User: The target is a DUF5678 domain-containing protein from a Caldilineaceae bacterium.

Target sequence: MAQTQIKEKLNVLIDSLPTEQAELVLDFAILLRQRQAQAVDPNQTAIEANPWETALADAETYWFQLSEATRSQYKGKTVAILHDQILDSDVELAALRERVTRAYPDQPVLYLPADAEQLPPLFVRGPRFQ

Starting minibinder: PSLEEIVREIARRLVEMYRSDPELFNGRKIIFEIDGREYRVSHVIIGDTLRFVLRDDGEVVAEAAVELESEELVLEMKVRER

Model: All structures and binding effects discussed here are computed predictions, not measurements.

User: What does the binder swap S70P do?

Model: It leaves predicted binding about unchanged. Neither serine nor proline at this loop position makes lasting contact with the target, and the starting design remains the current lead.

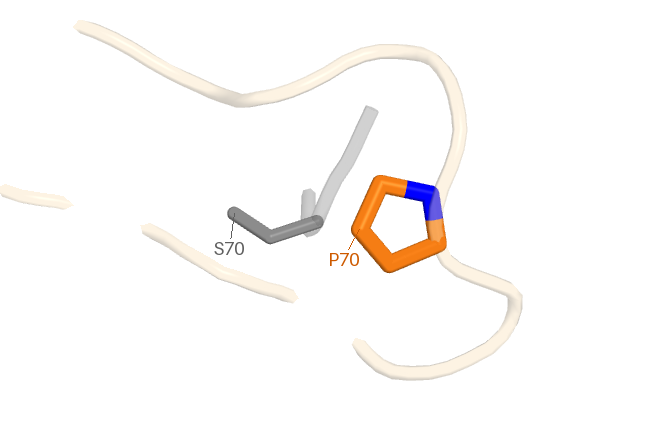
S70P, with the old side chain gray and the new orange; target residues, blue elsewhere, are too distant to appear. Dashes in these pictures mark polar contacts in a single prediction; the text follows the consensus of the predictions, so the two can differ.

User: What about I31L with E33K?

Model: This variant ties by the score. Both first-strand positions keep their backbone hydrogen bonds to target Leu122, Val124 and Gly126. Lysine replaces the salt bridge to target Arg125 with a like-charge encounter, but pairs with target Asp27, which may compensate.

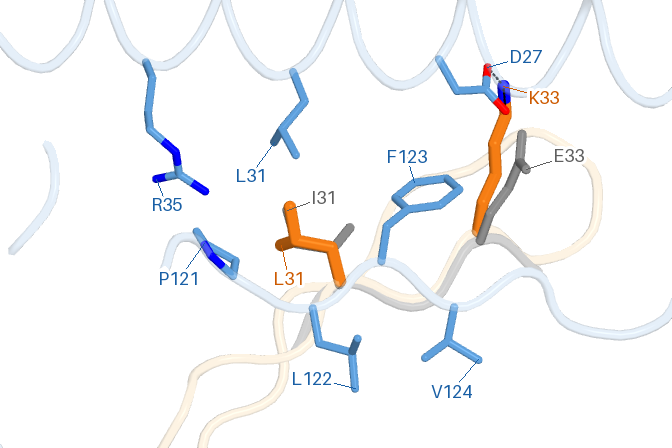
I31L and E33K near target Asp27, Leu31 and Pro121 through Val124.

User: And S42R with K78R?

Model: The pair is predicted to impair binding. In the second strand, arginine still lies against target Trp52 and Glu53 but loses serine's hydrogen bond to Glu53, forming no salt bridge in return. That seems the likelier cause, since binder loop position 78 has no steady target contact.

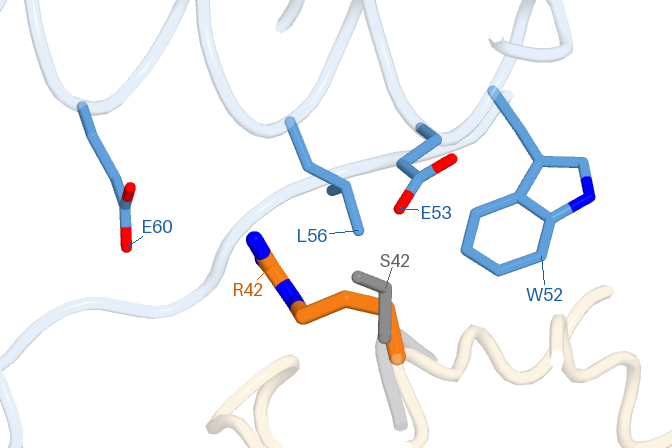
S42R beside target Trp52, Glu53, Leu56 and Glu60.

User: How do R51F and V53M fare?

Model: They are inferior by the score. Both third-strand positions still meet target Trp52, and position 53 still reaches target Glu53, so the contacts leave the decline unexplained.

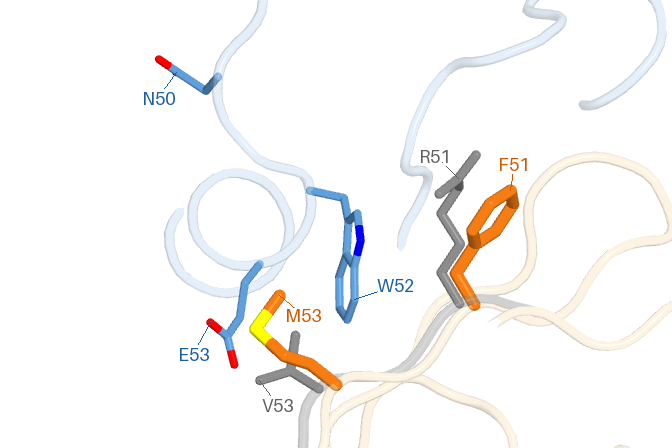
R51F and V53M with target Asn50, Trp52 and Glu53.

User: What happens with E9D and I46W?

Model: They are predicted to destabilize the complex. Binder helix position 9 keeps touching target Pro127 and Phe129. In the second strand, tryptophan trades target Gln107 and Pro108 for Trp52, and binder Val44 also loses Pro108. The large ring may fit poorly, though neither swap is isolated.

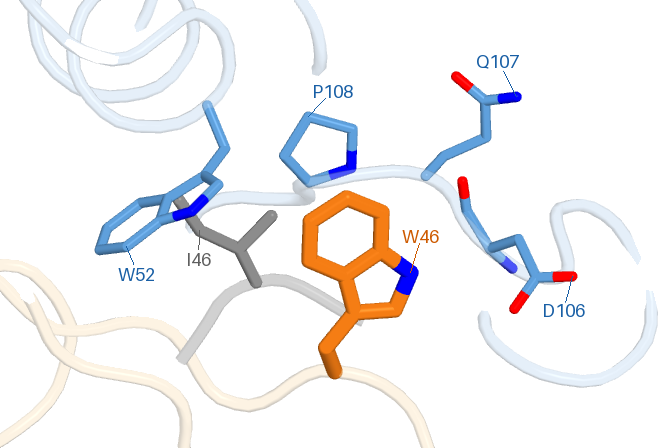
I46W with target Trp52 and Asp106 through Pro108.

User: D35W with F52E?

Model: Predicted binding holds level. The loop tryptophan rests on target Pro127, where aspartate only grazed Arg128 and Phe129, but binder Glu9 and Ile34 lose Phe129, perhaps offsetting that gain. Binder position 52 hardly reaches target Trp52 either way.

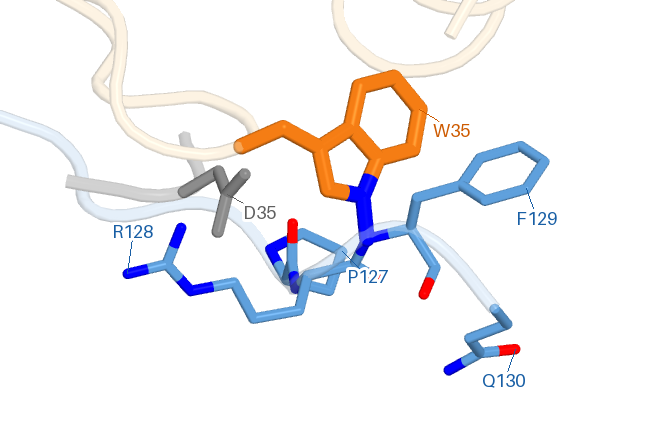
D35W beside target Pro127 through Gln130.

User: What of F25Q and F32M?

Model: The score hardly moves. Binder loop position 25 loses its backbone hydrogen bond to target Arg97, while neighboring Asn26 gains contacts with target Val109 and Tyr111. Methionine preserves phenylalanine's nonpolar contact with target Val124.

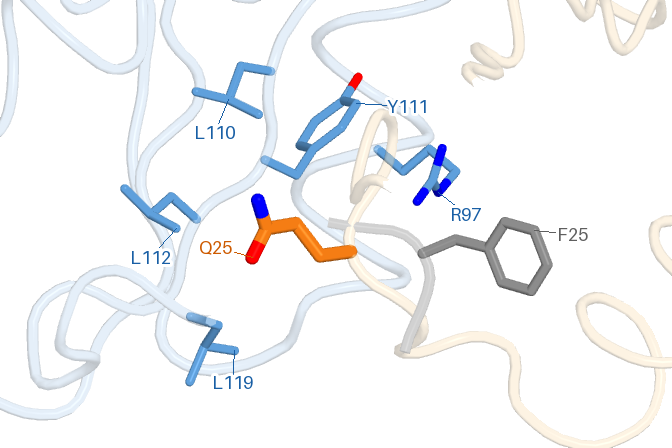
F25Q among target Arg97, Leu110, Tyr111 and Leu119.

User: And I30Q with I34F?

Model: They are predicted to leave stability about the same. In the first strand, glutamine largely gives up isoleucine's packing against target Val124, while phenylalanine keeps target Phe129 and adds Gly126. The effects may cancel.

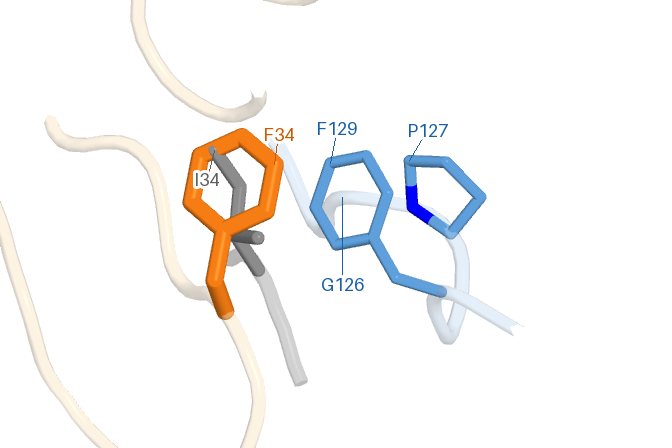
I34F with target Gly126, Pro127 and Phe129.

User: How about F32V and I45L?

Model: This variant matches the current lead by the score. The smaller valine scarcely reaches target Val124, which binder Met17 also loses. New contacts, including binder Leu45 against target Arg97, may make up the difference.

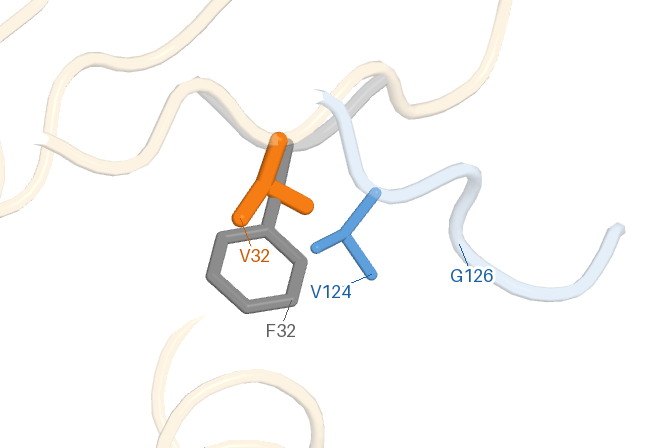
F32V near target Val124 and Gly126.

User: What does I31V do alone?

Model: It is neutral for predicted binding. Valine loses target Pro121 but keeps Phe123 and the backbone hydrogen bonds to Leu122 and Val124. As with leucine here, strand pairing survives, suggesting it matters more than the exact aliphatic side chain.

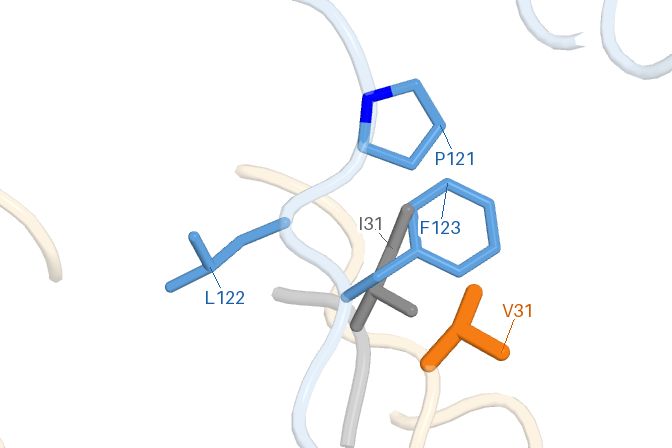
I31V beside target Pro121, Leu122 and Phe123.

User: E5M with F52Y?

Model: No real change in stability is predicted. Methionine in the first helix leans on target Phe129 as glutamate did, and tyrosine, like phenylalanine, only brushes target Trp52.

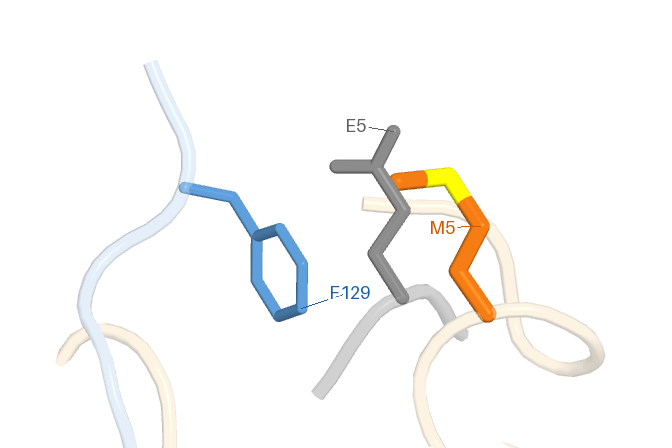
E5M next to target Phe129.

User: What about D21N and R28G?

Model: This variant is superior by the score and becomes the current lead. Glycine gives up the loop arginine's packing against target Leu119 and Leu122, while binder position 21 has no steady contact before or after. Binder Asp35 gains a hydrogen bond to target Phe129's backbone, but that also appears in variants that bring no gain. Glycine might relax the loop, though the contacts offer no clear explanation and neither swap can be credited alone.

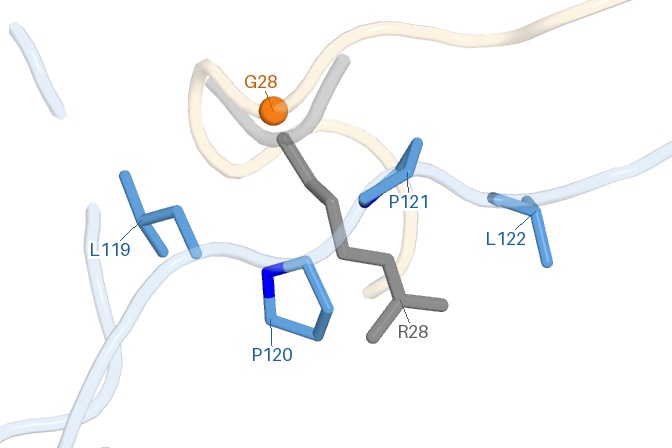
R28G alongside target Leu119 through Leu122.

User: From that lead, what do F25A and E63L do?

Model: They are predicted to impair binding. The binder shifts, with fourth-strand Leu63 meeting target Asp27, Phe28 and Leu31, whereas glutamate only skimmed Asn50. Binder position 25 loses its bond to target Arg97, and binder Met17 leaves target Val124. Neutral variants show both losses too, so the shift may matter more.

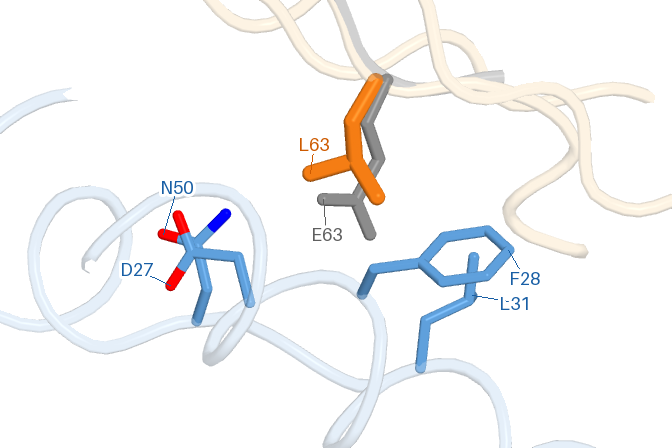
E63L with target Asp27, Phe28, Leu31 and Asn50.

User: And H43L with I46T?

Model: They tie by the score, so the current lead stays. Leucine, like histidine, only grazes target Trp52 and Leu56. Threonine keeps target Asp106 but loses Gln107 and Pro108, possibly balanced by gains such as a salt bridge from binder Lys29 to target Glu60.

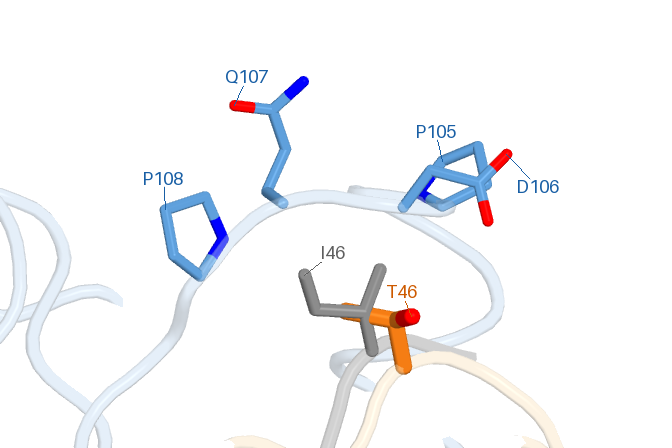
I46T beside target Pro105 through Pro108.

User: What about I46L alone?

Model: It is predicted to stabilize the complex and is carried forward. Leucine touches the same target residues as isoleucine, Asp106, Gln107 and Pro108. Elsewhere, binder Glu23 gains target Ala94, and binder Asn26 packs and pairs backbones with target Tyr111. Leucine's different branching may let the binder seat better.

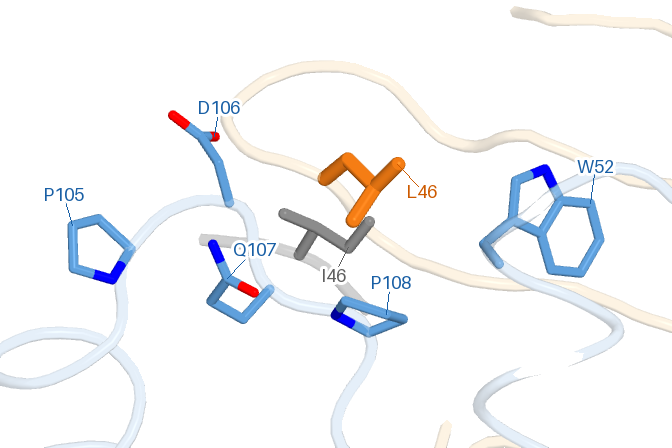
I46L with target Trp52 and Pro105 through Pro108.

User: How does H43Y fare?

Model: It is far inferior by the score. The second-strand histidine makes only glancing contact with target Trp52 and Leu56, and with tyrosine the binder cannot be placed reliably. The larger ring may not fit, but there are no dependable contacts to confirm that.

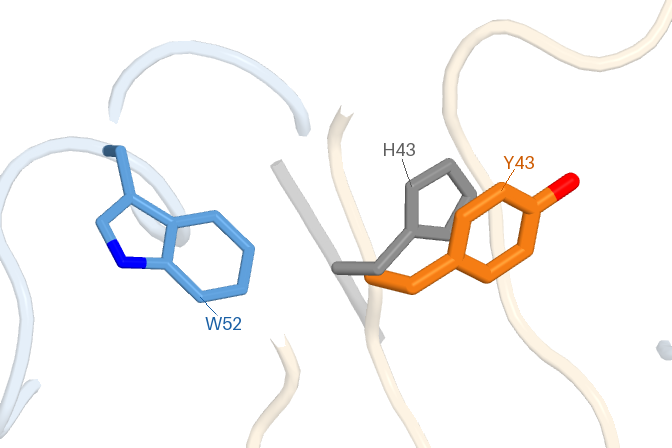
H43Y near target Trp52.

User: E9A with M77S?

Model: The pair is predicted to improve binding, and both swaps join the current lead. Alanine keeps glutamate's contacts with target Pro127 and Phe129, while fifth-strand position 77 has no steady contact either way. Removing a charge beside those nonpolar rings could help, although serine may contribute indirectly.

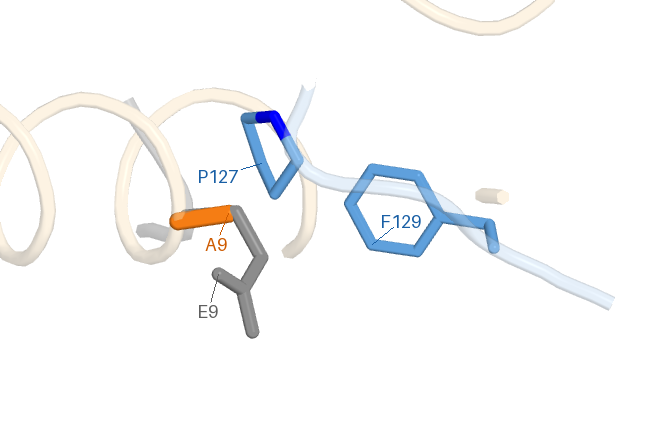
E9A beside target Pro127 and Phe129.

User: What if A9E and L46I restore the original residues?

Model: That is predicted to destabilize the complex greatly. Glutamate still meets target Pro127 and Phe129, but isoleucine misses target Gln107. Binder Ile6, Ile34 and Gly47 lose contacts with target Phe129, Pro127 and Asp106, respectively. This supports keeping alanine and leucine, without separating their contributions.

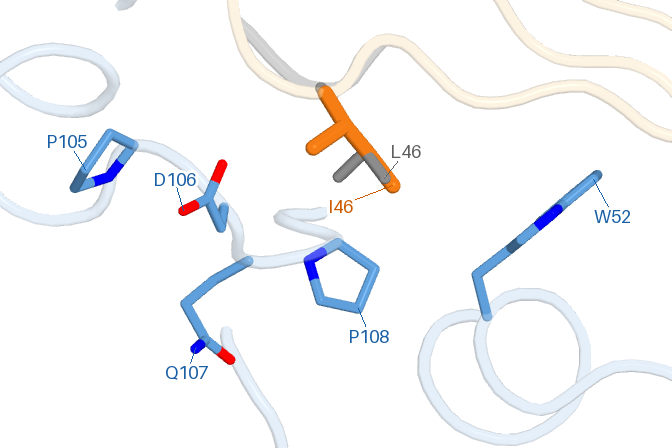
L46I with target Trp52 and Pro105 through Pro108.

User: And S42L?

Model: It is inferior by the score. Leucine stays against target Trp52 and Glu53, but its side chain cannot hydrogen-bond to Glu53. Arginine loses the same bond, suggesting that serine's small hydroxyl suits this spot.

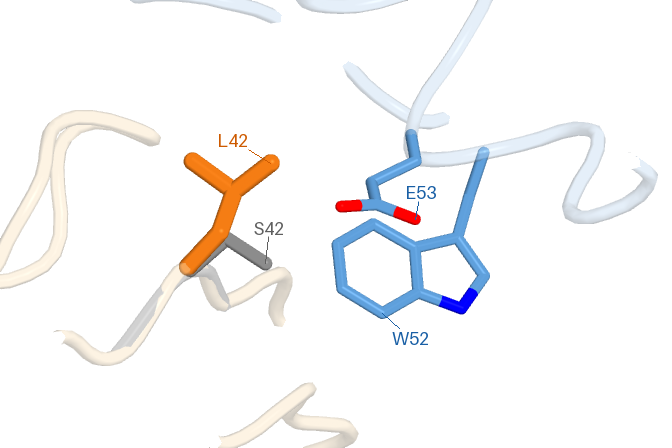
S42L beside target Trp52 and Glu53.

User: Which design is best overall?

Model: The variant carrying E9A, D21N, R28G, I46L and M77S is far superior to the start by the score, and its interface is predicted with confidence.

Final sequence: PSLEEIVRAIARRLVEMYRSNPELFNGGKIIFEIDGREYRVSHVILGDTLRFVLRDDGEVVAEAAVELESEELVLESKVRER

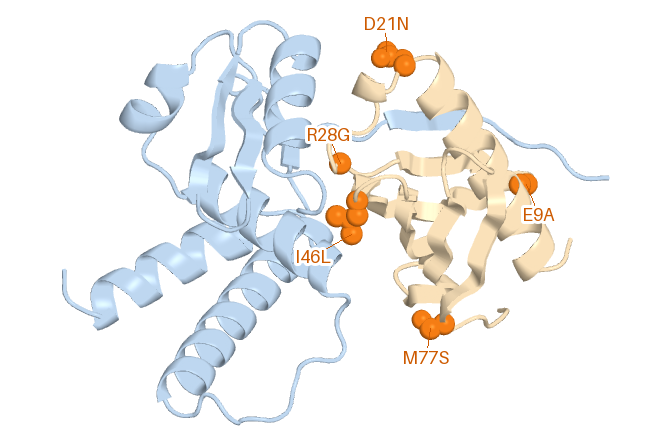
The final complex, with the target pale blue, the binder pale orange and the changed side chains as orange spheres.

User: What does this target want from a binder?

Model: The predictions favor a binder whose residues 29, 31 and 33 pair backbones with target Leu122, Val124 and Gly126, with some freedom in their side chains. Around that pairing, nonpolar binder residues cover the target's tail: Met17 and Phe32 on Val124, Ile31 on Phe123, and Ile6, a small Ala9 and Ile34 around Phe129.

At target Trp52 and Glu53, they favor a small hydrogen-bonding serine at binder position 42, accompanied by packing from Val44, Arg51 and Val53 and a salt bridge from Arg55. Leucine is preferred at binder position 46, against the target's Asp106 to Pro108 loop, and binder Asn21 and Gly28 are favored as a pair.

In the binder, the predictions argue against tyrosine at 43, bulky residues at 42, and restoring Glu9 and Ile46 together. They also disfavor the pairs E9D with I46W, R51F with V53M, and F25A with E63L, so adding hydrophobic bulk is no dependable route to better predicted binding.